Mutational analysis of a minibinder against an MmcQ/YjbR family protein

The target was an MmcQ/YjbR family DNA-binding protein from uncultured Acetatifactor sp.

Target sequence: MREKIFAYIEKKYKATPEYPWGEDDGAVLRHGDNRKWFALVMNIGRVKLGLAGEDRVDVINLKIDDMVFKDALMQDRGIFPAYHMNKEHWITVLLDGTVEEAKVCGLIDLSFEATASKKKRRRRDAN

Starting binder sequence: SARDELEIIKRRGKEVMALVEAGETPPKVVIEAIWGLLDALQEADYNDEELALAKEVDRILNAAYKEAKRKYKEEQAQ

Folding the sequences together gives this model.
């Protein structure tokens, strides 16, 4: 699923993964203007999410501004409190098929909005 | 101030890099602290005047994190 997510992001947002710490340590997706991360894709042990097994799994970390919506999302199967990110605003989502691709893409859209510069938000509010 | 905080974070990253360049291995807690600073950098809002400094600090922290982890992994393998 990682490859499909990268294709979606490239097509819609013109962003490609960067590997600032090496390919084994995570892929960062950033805005071009403010350089904020809107997604962090990692391969982590399932135990880091409190799941059974010793296997590793691909995950994506996403920012969700709305605290009520974030809490509701974490009731869903395959969505967890953020691993390695600020747990107040970020979530960790499995990329193993537990969460449908379309839902993952929708959450990516919300994270992109949440990390966008304030100037872009003003244009959204005009009229 | 956001500029004052960025200068403090910049100094921290440079200190870690200097330790690694001197051949020292940063402790795991220091590596985790650098990650915490990267996370904090992503959460903050910066105006146009601050953004250039924030980008510089981002590069310094990422380099420090990468090199500290590399050195730590090397020592674990010995």
């Amino acid at each position: 699923m990682r490859e499909k997510i990268f294709a979606y992001i490239e097509k819609k947002y013109k962003a490609t993964p960067e590997y600032p710490w090496g390919e084994d340590d995570g892929a960062v997706l950033r805005h071009g203007d403010n350089r904020k991360w809107f997604a962090l894709v990692m391969n982590i042990g399932r135990v880091k999410l409190g799941l059974a097994g010793e296997d590793r799994v691909d995950v994506i970390n996403l920012k969700i501004d709305d605290m009520v919506f974030k809490d509701a999302l974490m009731q869903d199967r395959g969505i967890f409190p953020a691993y390695h990110m600020n747990k107040e605003h970020w979530i960790t989502v499995l990329l193993d098929g537990t969460v449908e691709e379309a839902k993952v893409c929708g959450l990516i859209d919300l994270s992109f909005e949440a990390t966008a510069s304030k100037k872009k938000r003003r244009r959204r509010d005009a009229n | 101030s956001a500029r004052d905080e960025l200068e403090i974070i910049k100094r921290r990253g440079k200190e870690v890099m200097a330790l690694v360049e001197a051949g020292e291995t940063p402790p795991k807690v220091v590596i985790e602290a650098i990650w915490g600073l990267l996370d904090a950098l992503q959460e903050a809002d910066y105006n146009d005047e601050e953004l250039a400094l924030a980008k510089e600090v981002d590069r310094i922290l990422n380099a420090a994190y990468k090199e500290a982890k590399r050195k730590y992994k090397e020592e674990q393998a010995q």

All structures and binding outcomes were computational predictions, and none was measured experimentally.

The Y65L mutant was far superior to the starting binder by the score and became the parent sequence. Both side chains, on binder helix 3, lay against target W21. With leucine, binder L38 and Q42 gained contacts with target W37 and K36, respectively, while several polar contacts elsewhere disappeared. The smaller residue may have let the binder settle differently.

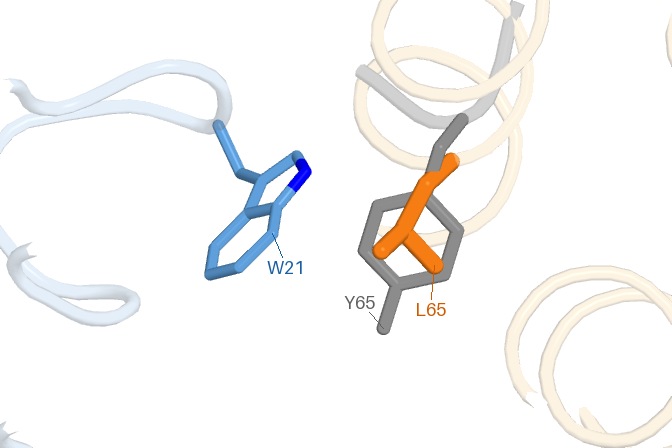
Binder mutation Y65L beside target W21, with the old side chain in gray, the new one in orange and the target in blue. In every panel, a dashed line is a polar contact in that particular model; some don't hold up in repeat predictions, and the text doesn't count them.

L65I was far inferior to the parent sequence by the score. Leucine had rested on target W21, whereas the mutant could not be placed reliably. Isoleucine is equal in size but branches nearer the backbone, which may have suited both the helix and the packing poorly.

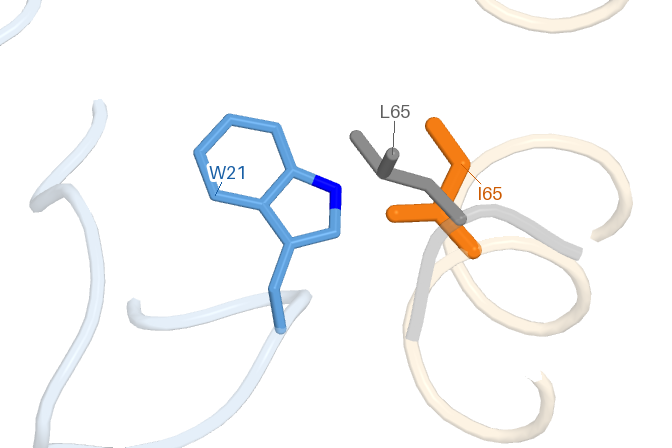
Binder mutation L65I beside target W21.

The triple mutant W35N, A44W, D45E scored as far inferior and had no dependable binding mode. In the parent, W35 on helix 2 contacted target W21, W37, L40, H84 and M85. In the following binder loop, the A44 backbone hydrogen-bonded to target K36, and D45 had no stable partner. Loss of the large indole was a plausible cause, but was not tested alone.

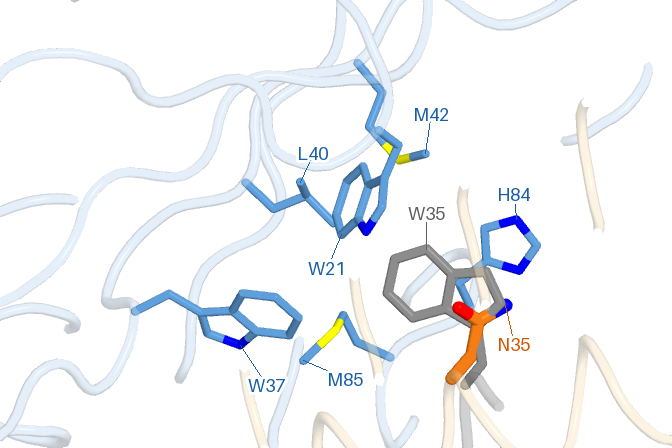
Binder mutation W35N, overlaid on the parent pose, with target W21, W37, L40, M42, H84 and M85.

By the score, L65F was far inferior. Phenylalanine still met target W21, but the interface partly reverted to its starting arrangement, and binder L38 left target W37. Together with the tyrosine result, this suggested that an aromatic ring fitted here less well than leucine.

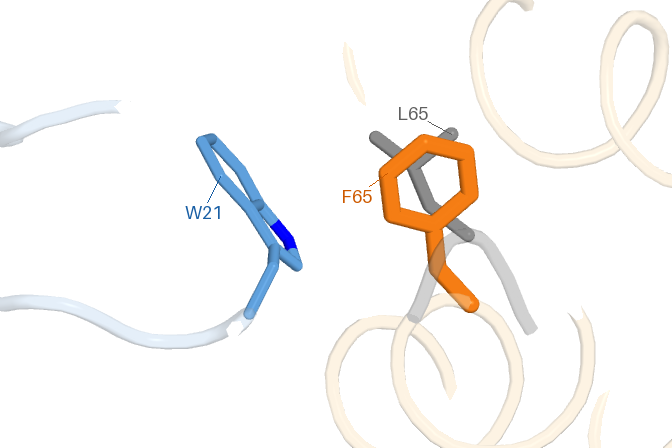
Binder mutation L65F beside target W21.

E43H, in helix 2, gave a far inferior score. The glutamate had formed a salt bridge with target K63, whereas histidine leaned against target H89. A shorter, mostly neutral side chain probably could not replace the charge pair.

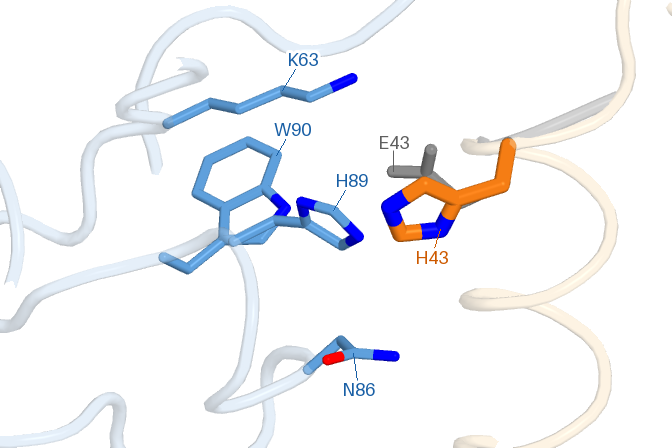
Binder mutation E43H with target K63, N86, H89 and W90.

The helix 3 mutant L51F was far inferior by the score. Leucine had sat against target loop residue N34, and no reliable complex emerged with phenylalanine. The rigid ring may have been too bulky beside this loop.

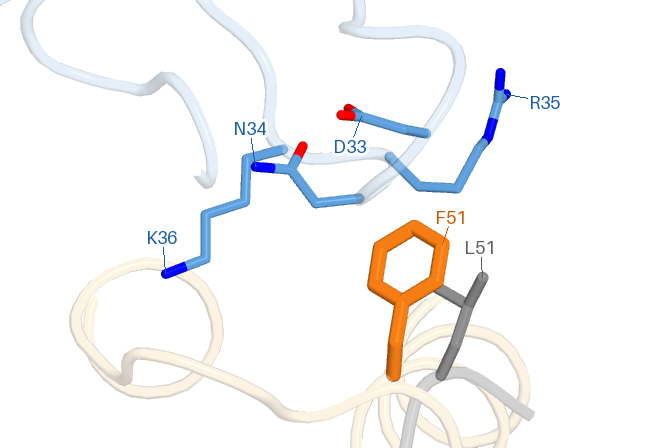
Binder mutation L51F, overlaid on the parent pose, with target D33, N34, R35 and K36.

N62F, also in helix 3, scored as inferior. Asparagine had touched target P20 and W21 and hydrogen-bonded to the latter. Phenylalanine kept the packing and reached target W37, but the added nonpolar contact apparently did not make up for the lost bond.

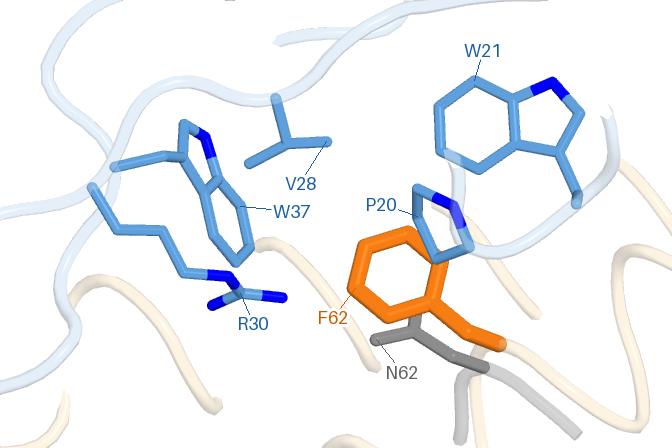
Binder mutation N62F with target P20, W21, V28, R30 and W37.

Combining Y46I, N62D and L65K produced a far inferior score and an uncertain placement. Binder loop residue Y46 had contacted target N34 and K36, while N62 and L65 both met target W21. Placing charges beside that tryptophan may have been costly, although the individual effects could not be separated.

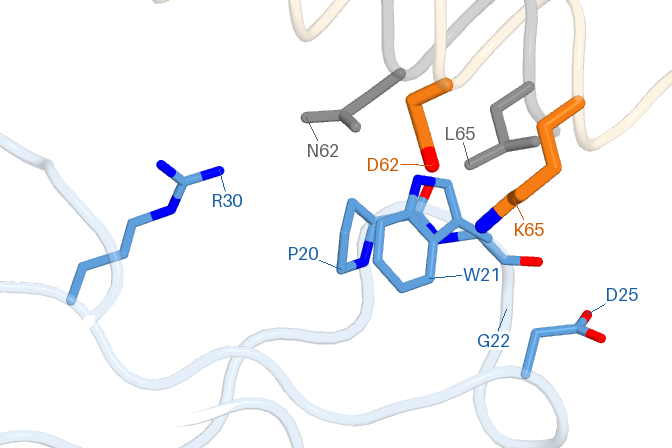
Binder mutations N62D and L65K, overlaid on the parent pose, with target P20, W21, G22, D25 and R30.

Q42E, in helix 2, was far inferior by the score and yielded no trustworthy pose. Glutamine had lain against target W37 and W90 and hydrogen-bonded to the W37 backbone. Glutamate has nearly the same shape, so the likely problem was a negative charge in this aromatic setting.

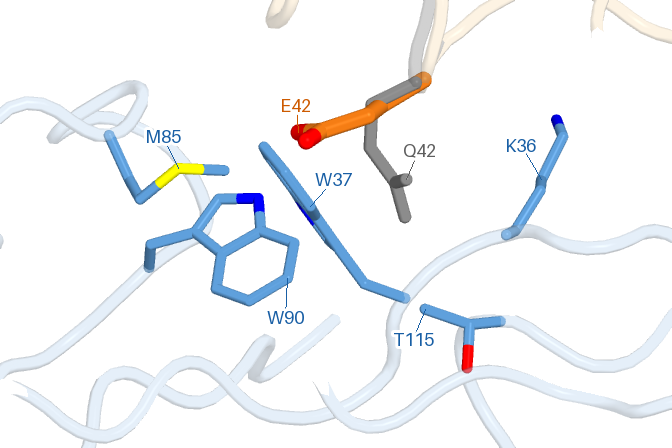
Binder mutation Q42E, overlaid on the parent pose, with target K36, W37, M85, W90 and T115.

With Y46G, the score was inferior to the parent's. Tyrosine had covered target N34 and K36 and hydrogen-bonded to the N34 backbone. Glycine made no lasting contact, and binder Q42 lost its backbone bond to target K36. The tyrosine thus appeared to help hold the binder loop against the target.

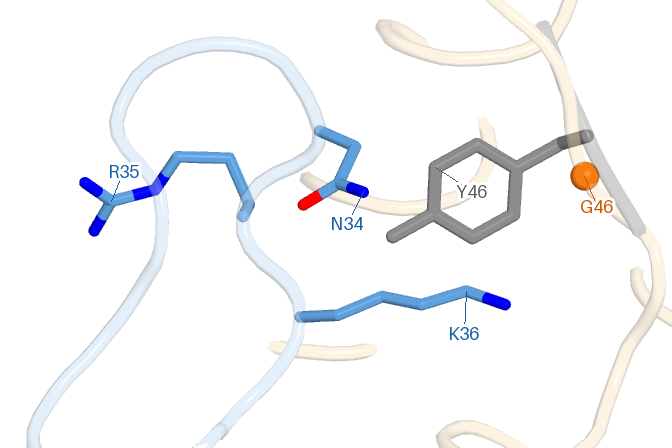
Binder mutation Y46G with target N34, R35 and K36.

A44L was comparable to the parent sequence by the score and was not retained. Both residues hydrogen-bonded to target K36 through their backbone, which probably explained why the larger side chain mattered little.

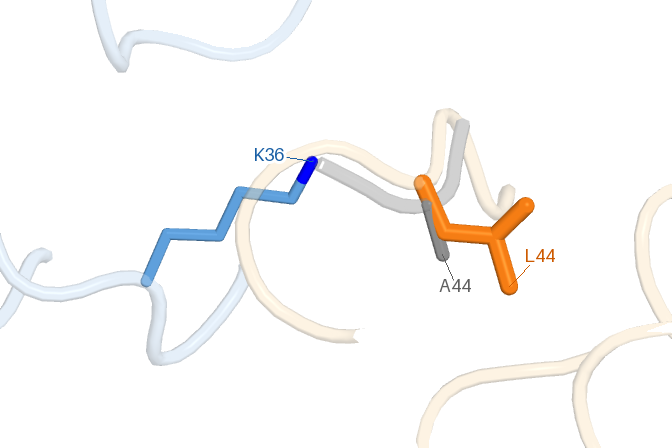
Binder mutation A44L beside target K36.

The helix 3 mutations K55V, R59Q and K69R together scored as far inferior, leaving the binding mode unresolved. Binder K55 had rested on target R35, R59 had no consistent partner, and K69 had touched target W21 and paired with target D25. Valine's low helix propensity may have contributed, but no single cause was established.

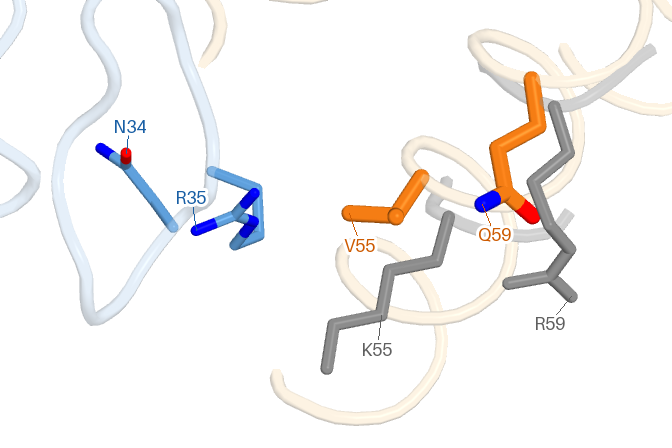
Binder mutations K55V and R59Q, overlaid on the parent pose, with target N34 and R35.

The D39N, K55E, K73R mutant was superior by the score and became the parent sequence. On helix 2, D39 had contacted only target N86, whereas N39 hydrogen-bonded to the backbone of target H84 and N86 and packed against M85 and N86. Unlike a carboxylate, an amide can both donate and accept hydrogen bonds, which may have suited this loop. Binder E55 stayed against target R35, now with a complementary charge, and R73 preserved the salt bridge to target D25. The gain could not be assigned to any one mutation.

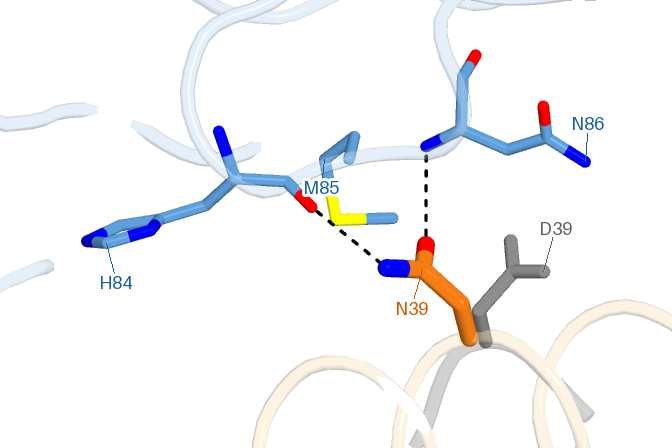
Binder mutation D39N with target H84, M85 and N86.

Against this parent, N39S was far inferior by the score. Serine kept the bond to the target N86 backbone but lost that to H84, and binder Q42 lost its backbone bond to target K36. Serine was probably too short to span the target loop.

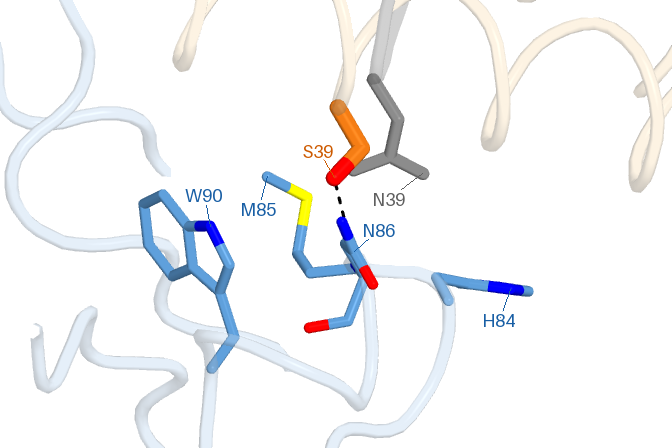
Binder mutation N39S with target H84, M85, N86 and W90.

L51T scored as inferior. Leucine had reached target N34 and R35 in this parent, whereas threonine reached only N34. Taken with L51F, this suggested that the site was closely matched to leucine's size and shape.

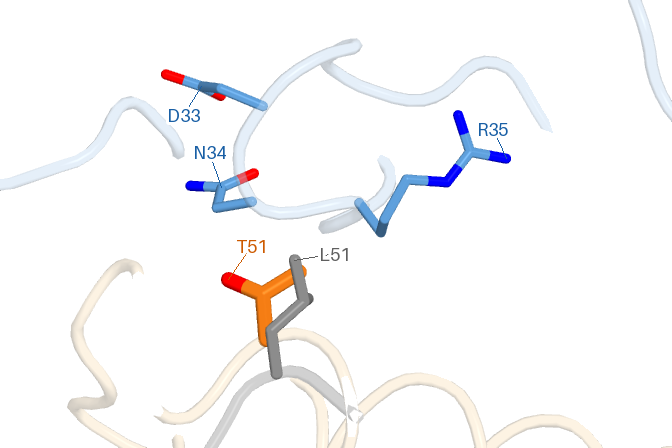
Binder mutation L51T with target D33, N34 and R35.

Q42M left the score essentially unchanged and was not carried forward. Methionine kept the backbone bond to target K36 and the packing against W37, but lost the W90 contact and the hydrogen bond to the W37 backbone. That hydrogen bond therefore seemed dispensable, supporting charge as the problem with Q42E.

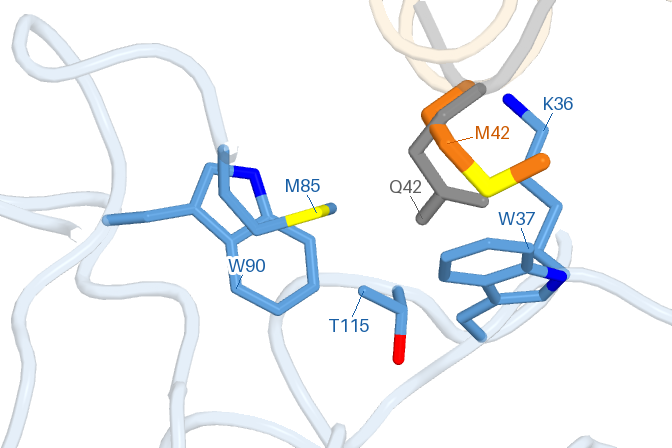
Binder mutation Q42M with target K36, W37, M85, W90 and T115.

D58P was far inferior by the score. The aspartate's salt bridge to target R30 disappeared with nothing in its place, and binder K66 lost contact with target W21. Proline probably also distorted helix 3, so the value of the salt bridge alone remained unclear.

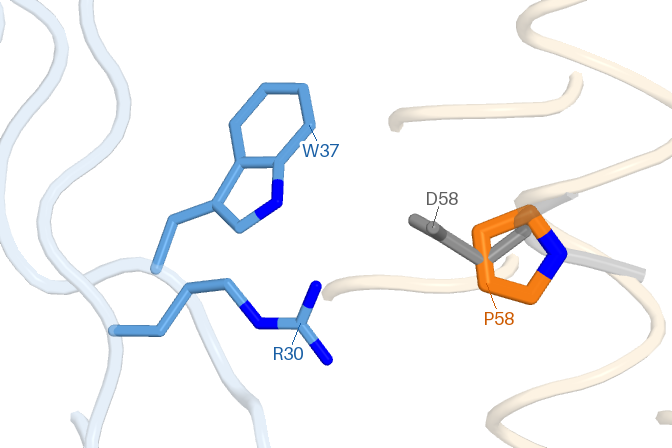
Binder mutation D58P with target R30 and W37.

K69I scored as superior and was adopted into the parent sequence. In the preceding parent, lysine had touched target W21 but no longer formed a salt bridge to D25. Isoleucine instead lay against target D25. These contacts did not readily explain the improvement.

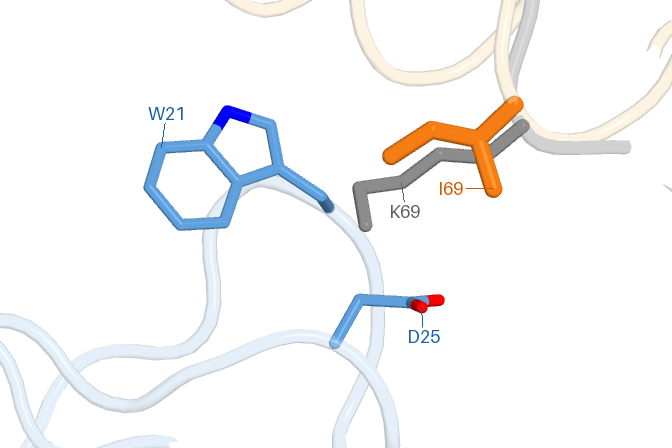
Binder mutation K69I with target W21 and D25.

The N39E, L51K, L65W mutant was far inferior by the score. Binder E39 lacked the bond to the target H84 backbone, and K51 only grazed target D33 in place of leucine's contacts with N34 and R35. Binder W65 extended from target W21 to D25 and H84. Each change resembled an unfavorable one seen earlier, but their shares of the loss were unknown.

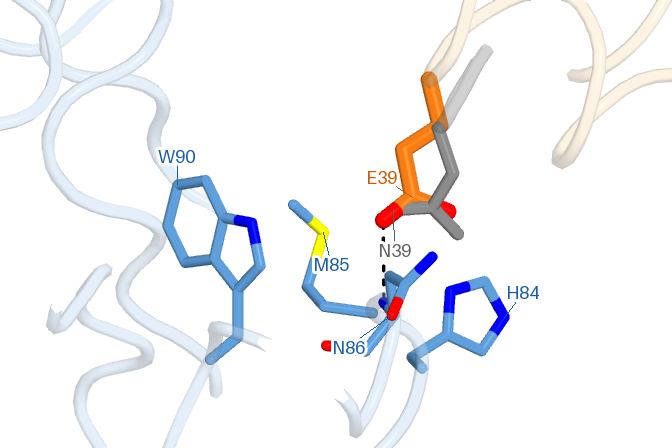
Binder mutation N39E with target H84, M85, N86 and W90.

The best design carried D39N, K55E, Y65L, K69I and K73R. It was far superior to the starting binder by the score, and its interface was predicted with confidence.

Final binder sequence: SARDELEIIKRRGKEVMALVEAGETPPKVVIEAIWGLLNALQEADYNDEELALAEEVDRILNAALKEAIRKYREEQAQ

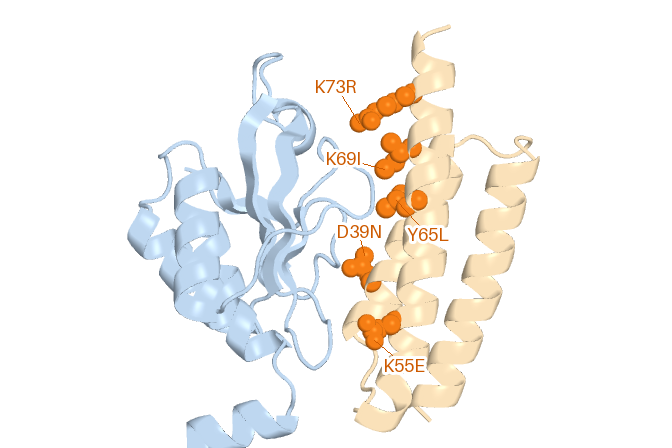
The final complex, with the target in pale blue, the binder in pale orange and side chains differing from the start as orange spheres.

Overall, the predictions favored a binder that covered target W21 and W37 with well-fitted, uncharged side chains. These were W35 and L38 on helix 2 and, on helix 3, a hydrogen-bonding asparagine at 62 and leucine specifically at 65. Beside the target's loops, they favored binder N39 to bridge the H84 and N86 backbone, with Y46 and L51 against the target's N34 to K36 segment. Binder position 42 accepted a long neutral residue, either glutamine or methionine, position 44 tolerated alanine or leucine, and position 69 did better with isoleucine than lysine. Binder E43, D45, D58 and R73 supplied complementary charges for target K63, K118, R30 and D25, respectively.

The predictions disfavored tyrosine, phenylalanine or isoleucine at binder position 65, phenylalanine at 51 or 62, negative charge at 42, histidine at 43, proline at 58, and smaller side chains at 39, 46 or 51.